# Recognition of a DUF6933 domain by a helical minibinder

The starting design is a 65-residue, three-helix minibinder that rests its first and third helices against a DUF6933 domain-containing protein from Bacillota. All structures and binding outcomes here are computed, not measured.

Target sequence: MFIECTKKCSEAMKIKTNDVVPMKREPFYEWHANLFMFDRRKGVILMNNQTRYCIVLYGLKAEHFKKFESIVLSAIRETFLAEGFSENKVDTYMDNCGEVIYTKTHDRSILSQISEFLISITWEIEEFIPNDHLNLIELNRWVGNNLMCGTLGYAHPIDLLNKEMSKIEA

Starting design: NREELKQLFKKARDIHYAIMEDRKNYSKEVIADAEELYQLALQLSKDQGNKEIIKRMIELIKKLQ

Predicted starting complex, target first:
């Protein structure tokens, strides 16, 4: 799995990004990650390069960035299960991801899409968390089911995710 | 002011997305109403990043005519 980090995101994680460019792009197994700040709290949004499906992590502290890989992988697995994909398909997706590799971002259109979604996401964080309890899985599902990628023919991310997950033999 | 910006943008987006779900059931007047809501949100926005995003949404909805 390639996690393509903005400079701000890699600095928050205190990691050096790898300069390796994949020999063959597999966009469904690649994510762009950007750091955001909202209400004095750090978050990370990951957007899938193929589907634009988002994983939002919010309220991240230094200890979470030390465990960032395990947090991201758990969030992807739990969110995909909550979307109704079978455990066998989700397990196959996670196995196909392989080792996590952190690189620089390569696609400004995806970064632009992240910025477009973040307006709605930060306002939705206010609606989903009346106090200090955030259900990130339900937020991720709301983003994927309710926002549209206007530059991709007004597709919802969930429609594109369903298409890609249907290709997995499990 | 921030709350007003939020409500204008959300209303414009909800109408815009509803049009895209069932394009043939929406008149030019409804499309123009959604664009106007985006234009009002743009006027209230002070953040340059948000302004650019709202302008992009306006460009997208204008293509629907």

Residues numbered above 100 are the target's; all others named are the binder's. The first helix gathers L5, K6 and F9 around W123, beside the acidic E126 and E127, then runs on to L147, M148 and Y154. The third helix lies against E116. Each variant is made from the parent, the best design so far.

## 1. K6→R and R13→Y

K6 lies against W123 and pairs with E126 and E127; R13 hydrogen-bonds to S120 and touches L147. The variant is predicted to bind far less strongly than the parent. No reliable complex emerges. Tyrosine may fit poorly where flexible arginine reached, though either mutation could be responsible.

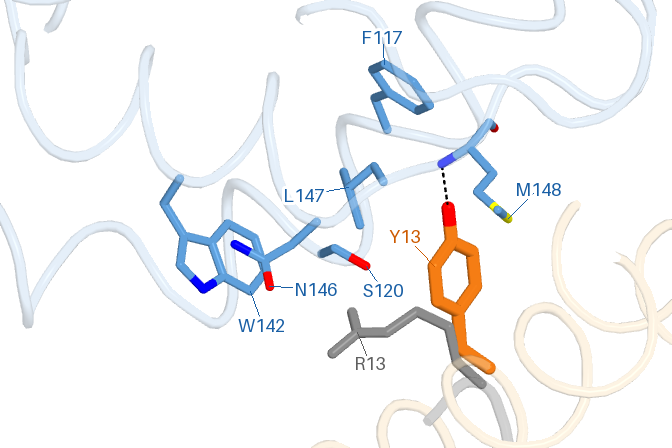
R13→Y near target S120, W142 and L147, with the old side chain gray, the new one orange and target residues blue. Each close-up shows one of several predicted models, with close polar atoms joined by dashes; the description keeps to bonds found in a majority of the models.

## 2. H16→N and Y17→N

H16 contacts and hydrogen-bonds to Y154, while Y17 covers L147 and M148 and bonds to the latter's backbone. In the modelled complex, the variant binds far less favorably. Its placement is uncertain, probably because two small amides cannot cover this hydrophobic patch as the rings do.

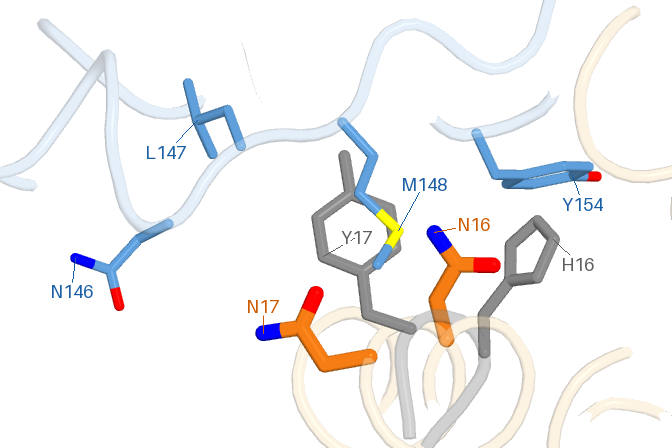
H16→N and Y17→N, overlaid on the parent's pose, beside target L147, M148 and Y154.

## 3. K6→I and I53→K

K6 engages W123, E126 and E127; I53, on the third helix, sits against S115, E116 and I119. The variant is a far worse predicted binder, with no dependable docking. Lost salt bridges and a charge introduced beside nonpolar I119 may both contribute.

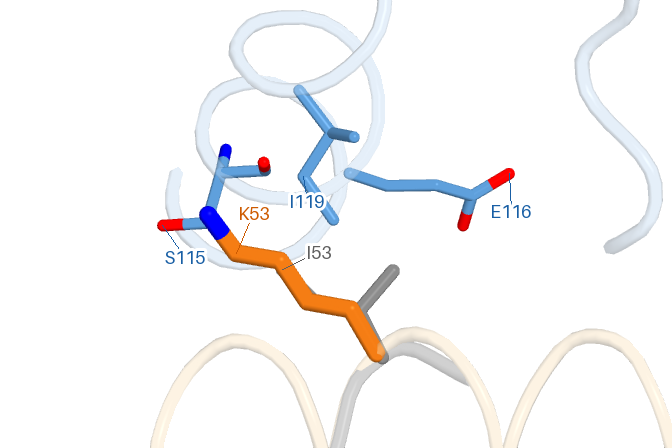
I53→K, overlaid on the parent's pose, beside target S115, E116 and I119.

## 4. R2→Y and K10→R

R2 forms a salt bridge with E126, whereas K10 only grazes E127. For predicted binding, the pair is beneficial, and the variant becomes the parent.

Y2 rests on W123 and hydrogen-bonds to it. R10 bonds to the W123 backbone, and both R10 and R13 pair with E124. Aromatic contact and arginine's capacity for several hydrogen bonds plausibly both help, but their shares cannot be separated.

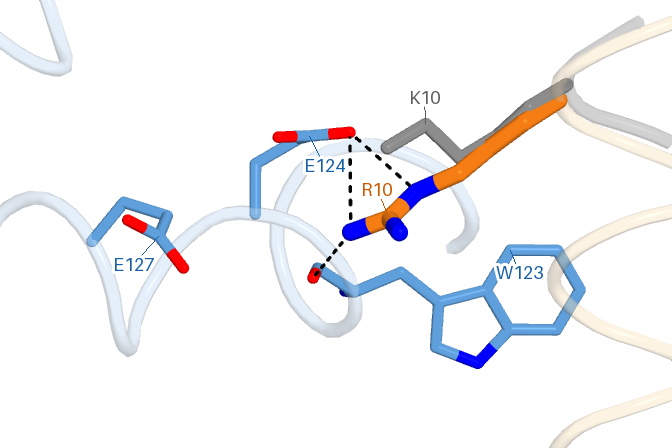
K10→R with target W123, E124 and E127.

## 5. D14→G and A32→D

Neither D14, on the first helix, nor A32, on the second, keeps contact with the target. With these mutations, predicted affinity is lost. The replacements make no lasting contact either, but the R13–E124 bridge disappears. The effect is presumably indirect, perhaps because glycine loosens the helix beside R13.

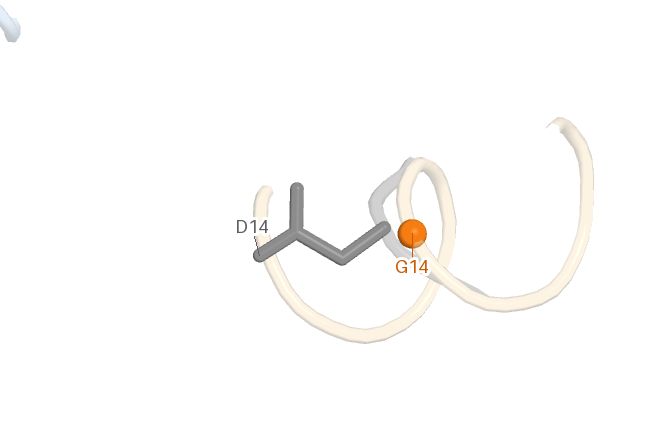
D14→G, with no target residue near enough to draw.

## 6. R10→V and E21→S

R10 holds E124 and the W123 backbone; E21 touches M148 and hydrogen-bonds to H156. Relative to the parent, the mutations make the computed interaction far weaker. No convincing pose remains, and both replacements are probably too short to reach the former partners.

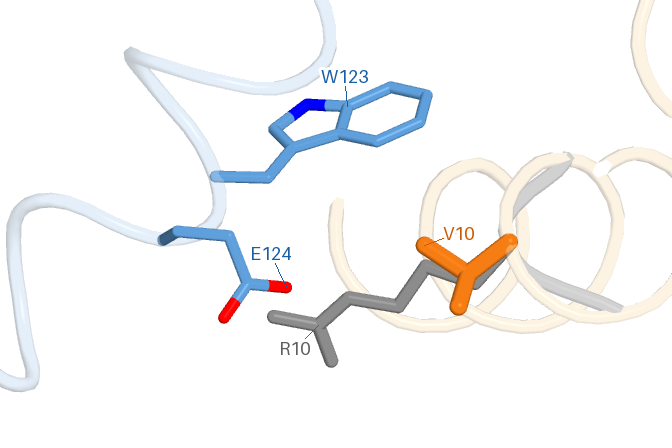
R10→V with target W123 and E124.

## 7. Y2→I and K6→Y

Y2 and K6 both lean on W123, with Y2 adding a hydrogen bond. The variant is expected to bind far less strongly than the parent, and it cannot be placed reliably. Isoleucine lacks the hydroxyl, and a ring at position 6 may crowd the tryptophan.

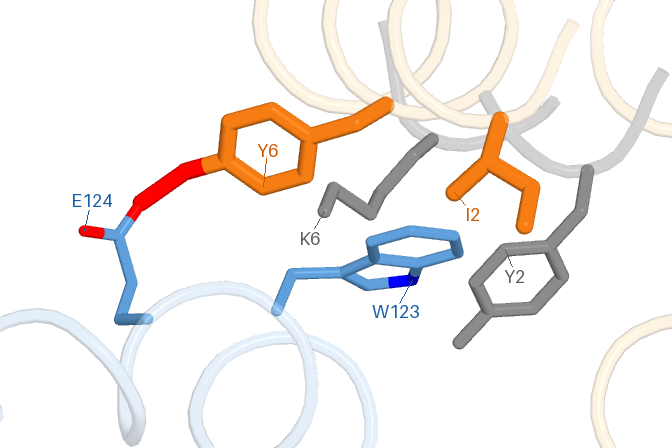
Y2→I and K6→Y with target W123 and E124.

## 8. R10→Q and I53→F

R10 links to W123 and E124, and I53 fits against S115, E116 and I119. In simulation, the variant binds far less favorably and has no well-defined pose. Glutamine cannot form a salt bridge and phenylalanine may be too bulky, so either could explain the loss.

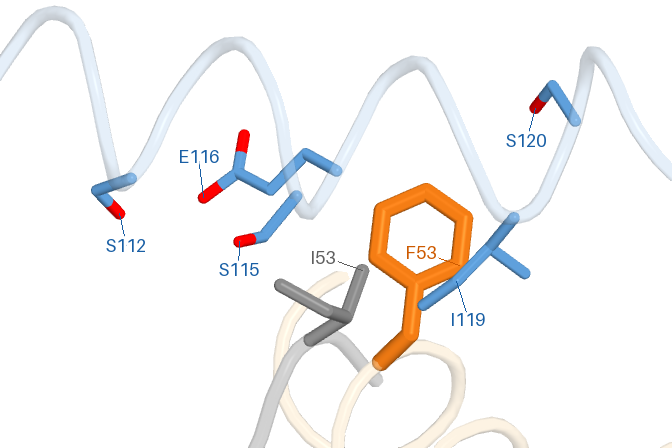
I53→F with target S115, E116 and I119.

## 9. L5→D

L5 makes nonpolar contact with W123. The variant is a worse predicted binder than the parent. D5 only brushes the tryptophan, and R13 loses E124. In this pose, the short, charged side chain seems a poor substitute for leucine's hydrocarbon surface.

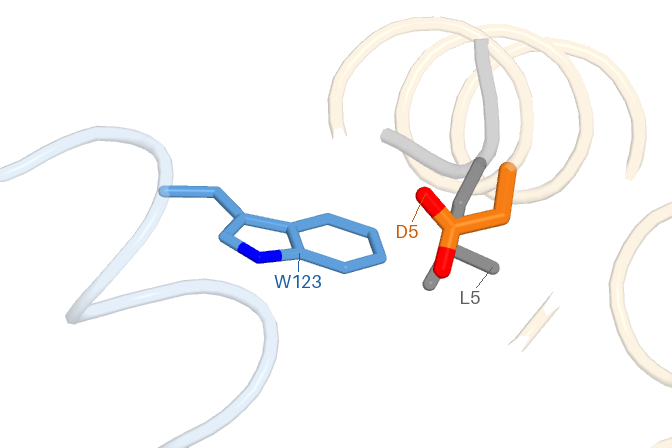
L5→D beside target W123.

## 10. Y2→F and E21→P

Y2 touches and hydrogen-bonds to W123, while E21 meets M148 and H156. For modelled binding, the pair is strongly detrimental. No trustworthy complex results. Phenylalanine gives up the hydroxyl, and proline, lacking a backbone NH, may distort the first helix.

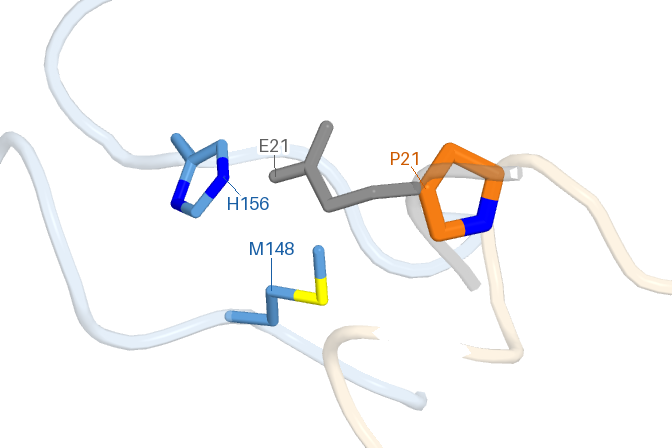
E21→P, overlaid on the parent's pose, beside target M148 and H156.

## 11. F9→R

F9 nestles against I119 and W123. As a result of this mutation alone, much predicted affinity is lost. The binder finds no clear position, suggesting that this hydrophobic site needs a nonpolar partner and accommodates a charge poorly.

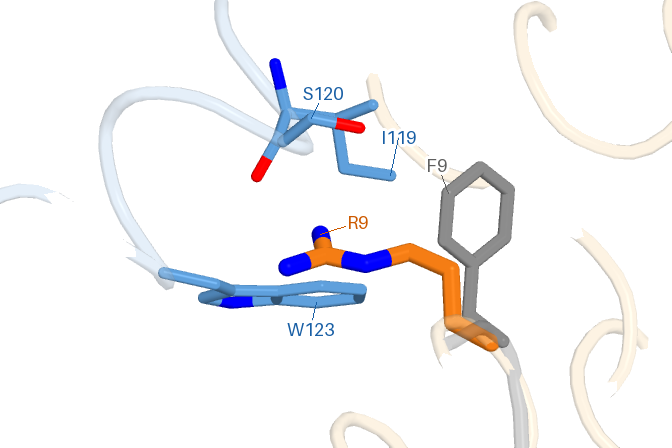
F9→R, overlaid on the parent's pose, beside target I119, S120 and W123.

## 12. L5→M and R56→K

L5 touches W123; R56 hydrogen-bonds to S112 and pairs with E116. The mutations make the computed interaction neither appreciably stronger nor weaker, and the parent stays. M5 and K56 reproduce those contacts, probably because each conserves the original chemistry, although the R13–E124 and N50–I119 contacts lapse.

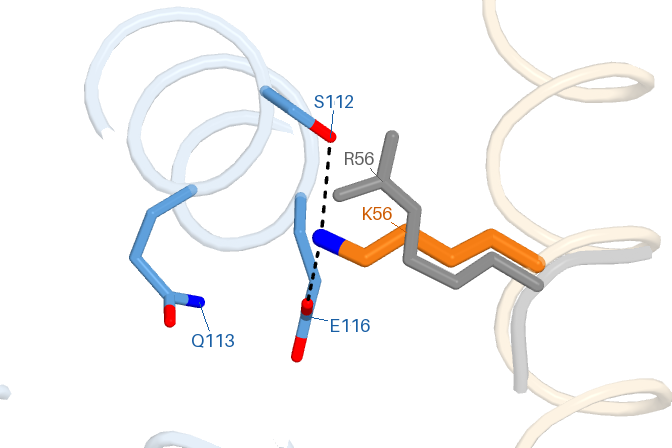
R56→K with target S112, Q113 and E116.

## 13. N50→F and I61→F

N50, in a loop, lies against I119, and I61, on the third helix, just reaches Y154. The variant is predicted to bind less strongly than the parent.

F50 contacts both I119 and W123, while F61 remains marginal. However, the L5–W123 contact, R13–E124 bridge and R56–S112 hydrogen bond vanish. The added bulk may displace more than it contributes.

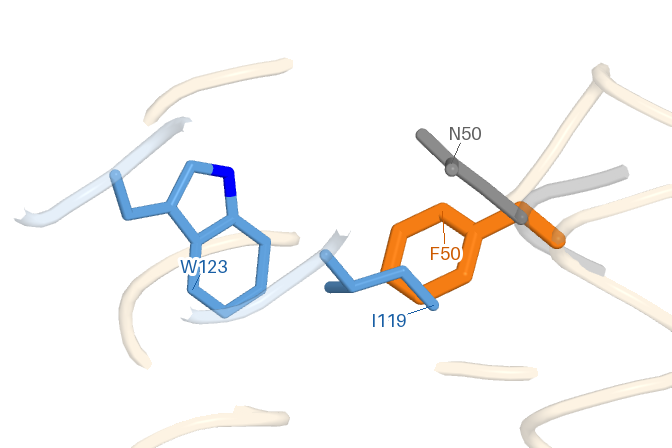
N50→F with target I119 and W123.

## 14. K51→E and M57→F

On the third helix, K51 has no persistent target contact and M57 rests on E116. In the modelled complex, the variant binds more favorably, and it becomes the parent.

E51 stays clear of the target and F57 only skims E116. Y2 trades its packing against W123 for contact and a hydrogen bond with E126, but E3 approaches that like charge and R13 loses E124. These mixed changes do not readily explain the gain.

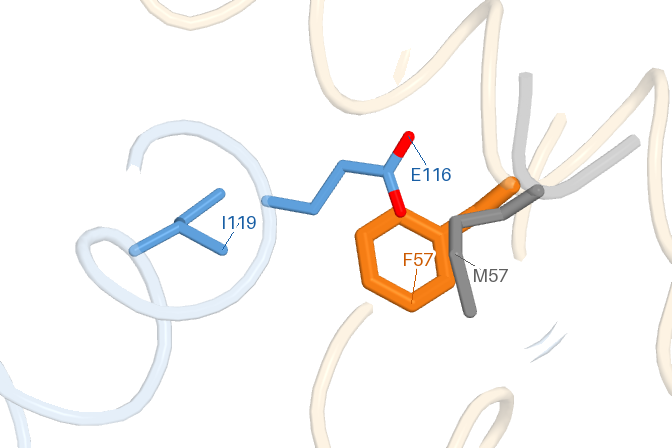
M57→F with target E116 and I119.

## 15. F57→M

F57 has only glancing contact with E116; this mutation restores methionine while keeping E51. The variant is a worse predicted binder. M57 settles against E116 again, but R56 stops packing there and R10 loses its bond to the W123 backbone. Phenylalanine thus appears to contribute, perhaps by positioning other side chains, and is retained.

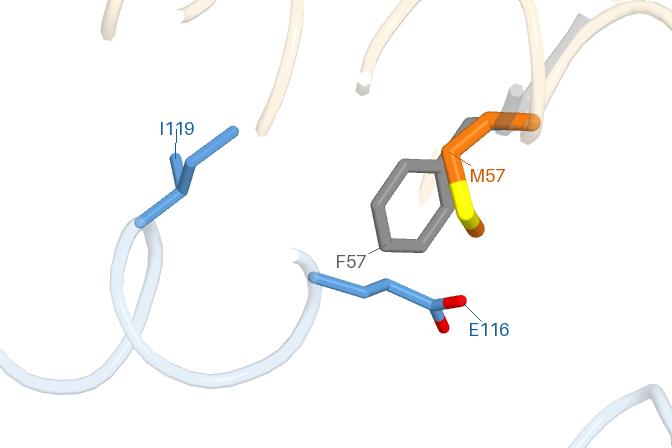
F57→M with target E116 and I119.

## 16. Y2→R and E21→L

Y2 hydrogen-bonds to W123 and E126 and leans on the latter; E21 contacts M148 and bonds to H156. For predicted binding, the pair is severely detrimental, leaving no credible pose. Removing the tyrosine ring may matter, as may leucine's inability to hydrogen-bond with histidine.

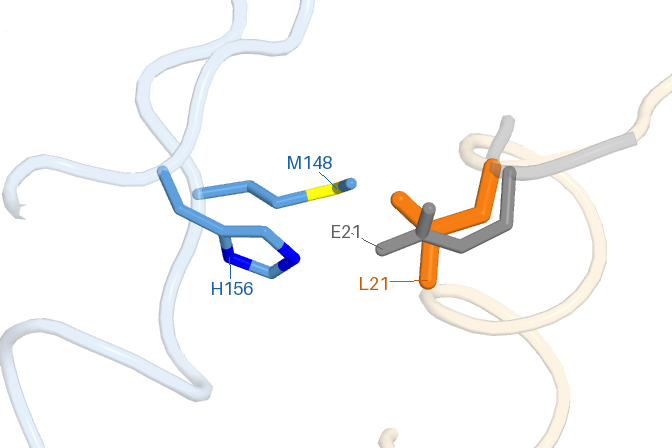
E21→L with target M148 and H156.

## 17. L5→D

L5 still lies against W123, now in a parent carrying E51 and F57. As a result of the mutation, much predicted affinity is gained, and D5 is kept.

The binder shifts, with D5 resting against W123. Y2 packs against that ring again, F9 reaches S120, R13 regains E124, and E3 no longer sits close to E126. The hydrogen bonds from Y2 and R10 to W123 are lost. Since the same mutation is unfavorable in variant 9, the benefit probably comes from a repositioning that this parent permits.

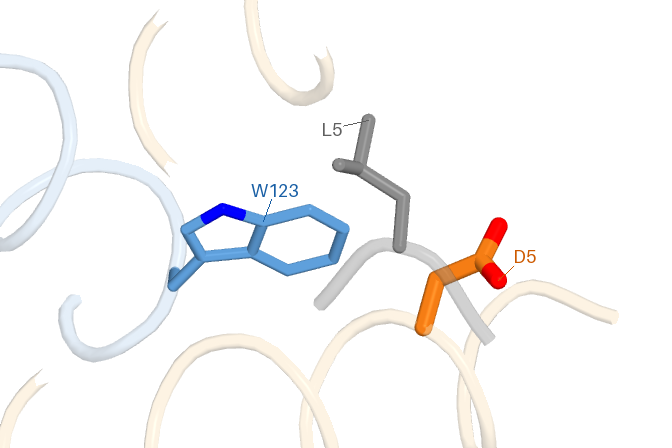
L5→D beside target W123.

## The resulting design

Variant 17 is the best overall and is predicted to bind far better than the start. It carries R2→Y, L5→D, K10→R, K51→E and M57→F.

Final design: NYEEDKQLFRKARDIHYAIMEDRKNYSKEVIADAEELYQLALQLSKDQGNEEIIKRFIELIKKLQ

Its interface is modelled with confidence, and the second helix now supports the first in place of the third. Y38 hydrogen-bonds to E116 and S45 to W123, while L42 and K46 cover I119.

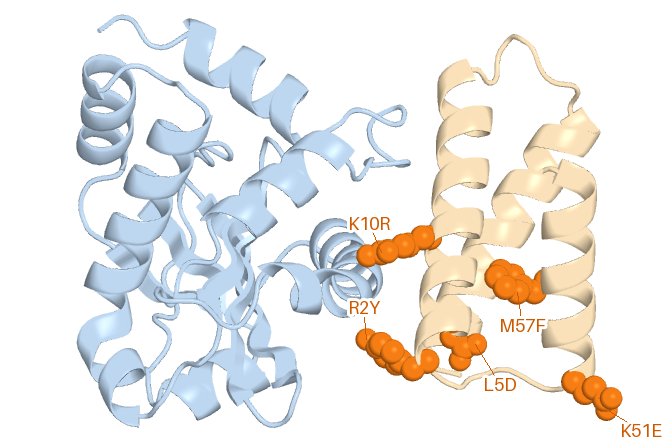
The final complex, with the target pale blue, the binder pale orange and side chains that differ from the start as orange spheres.

## What this target wants

The predictions favor a helix that surrounds the target's W123, with tyrosine at binder position 2, lysine at 6 and, on the most direct evidence, phenylalanine at 9. Arginines at 10 and 13 complement E124. Rings at 16 and 17, together with M20 and E21, cover the patch formed by L147, M148 and Y154. Phenylalanine at 57 seems to help indirectly, and aspartate at 5 is favored only in the parent carrying E51 and F57.

The predictions disfavor arginine at 9. Less certainly, because the mutations come in pairs, they also argue against shortening positions 10, 16 or 17, replacing K6 or E21, adding bulk near the target's I119 from positions 50 or 53, and placing glycine or proline in the first helix.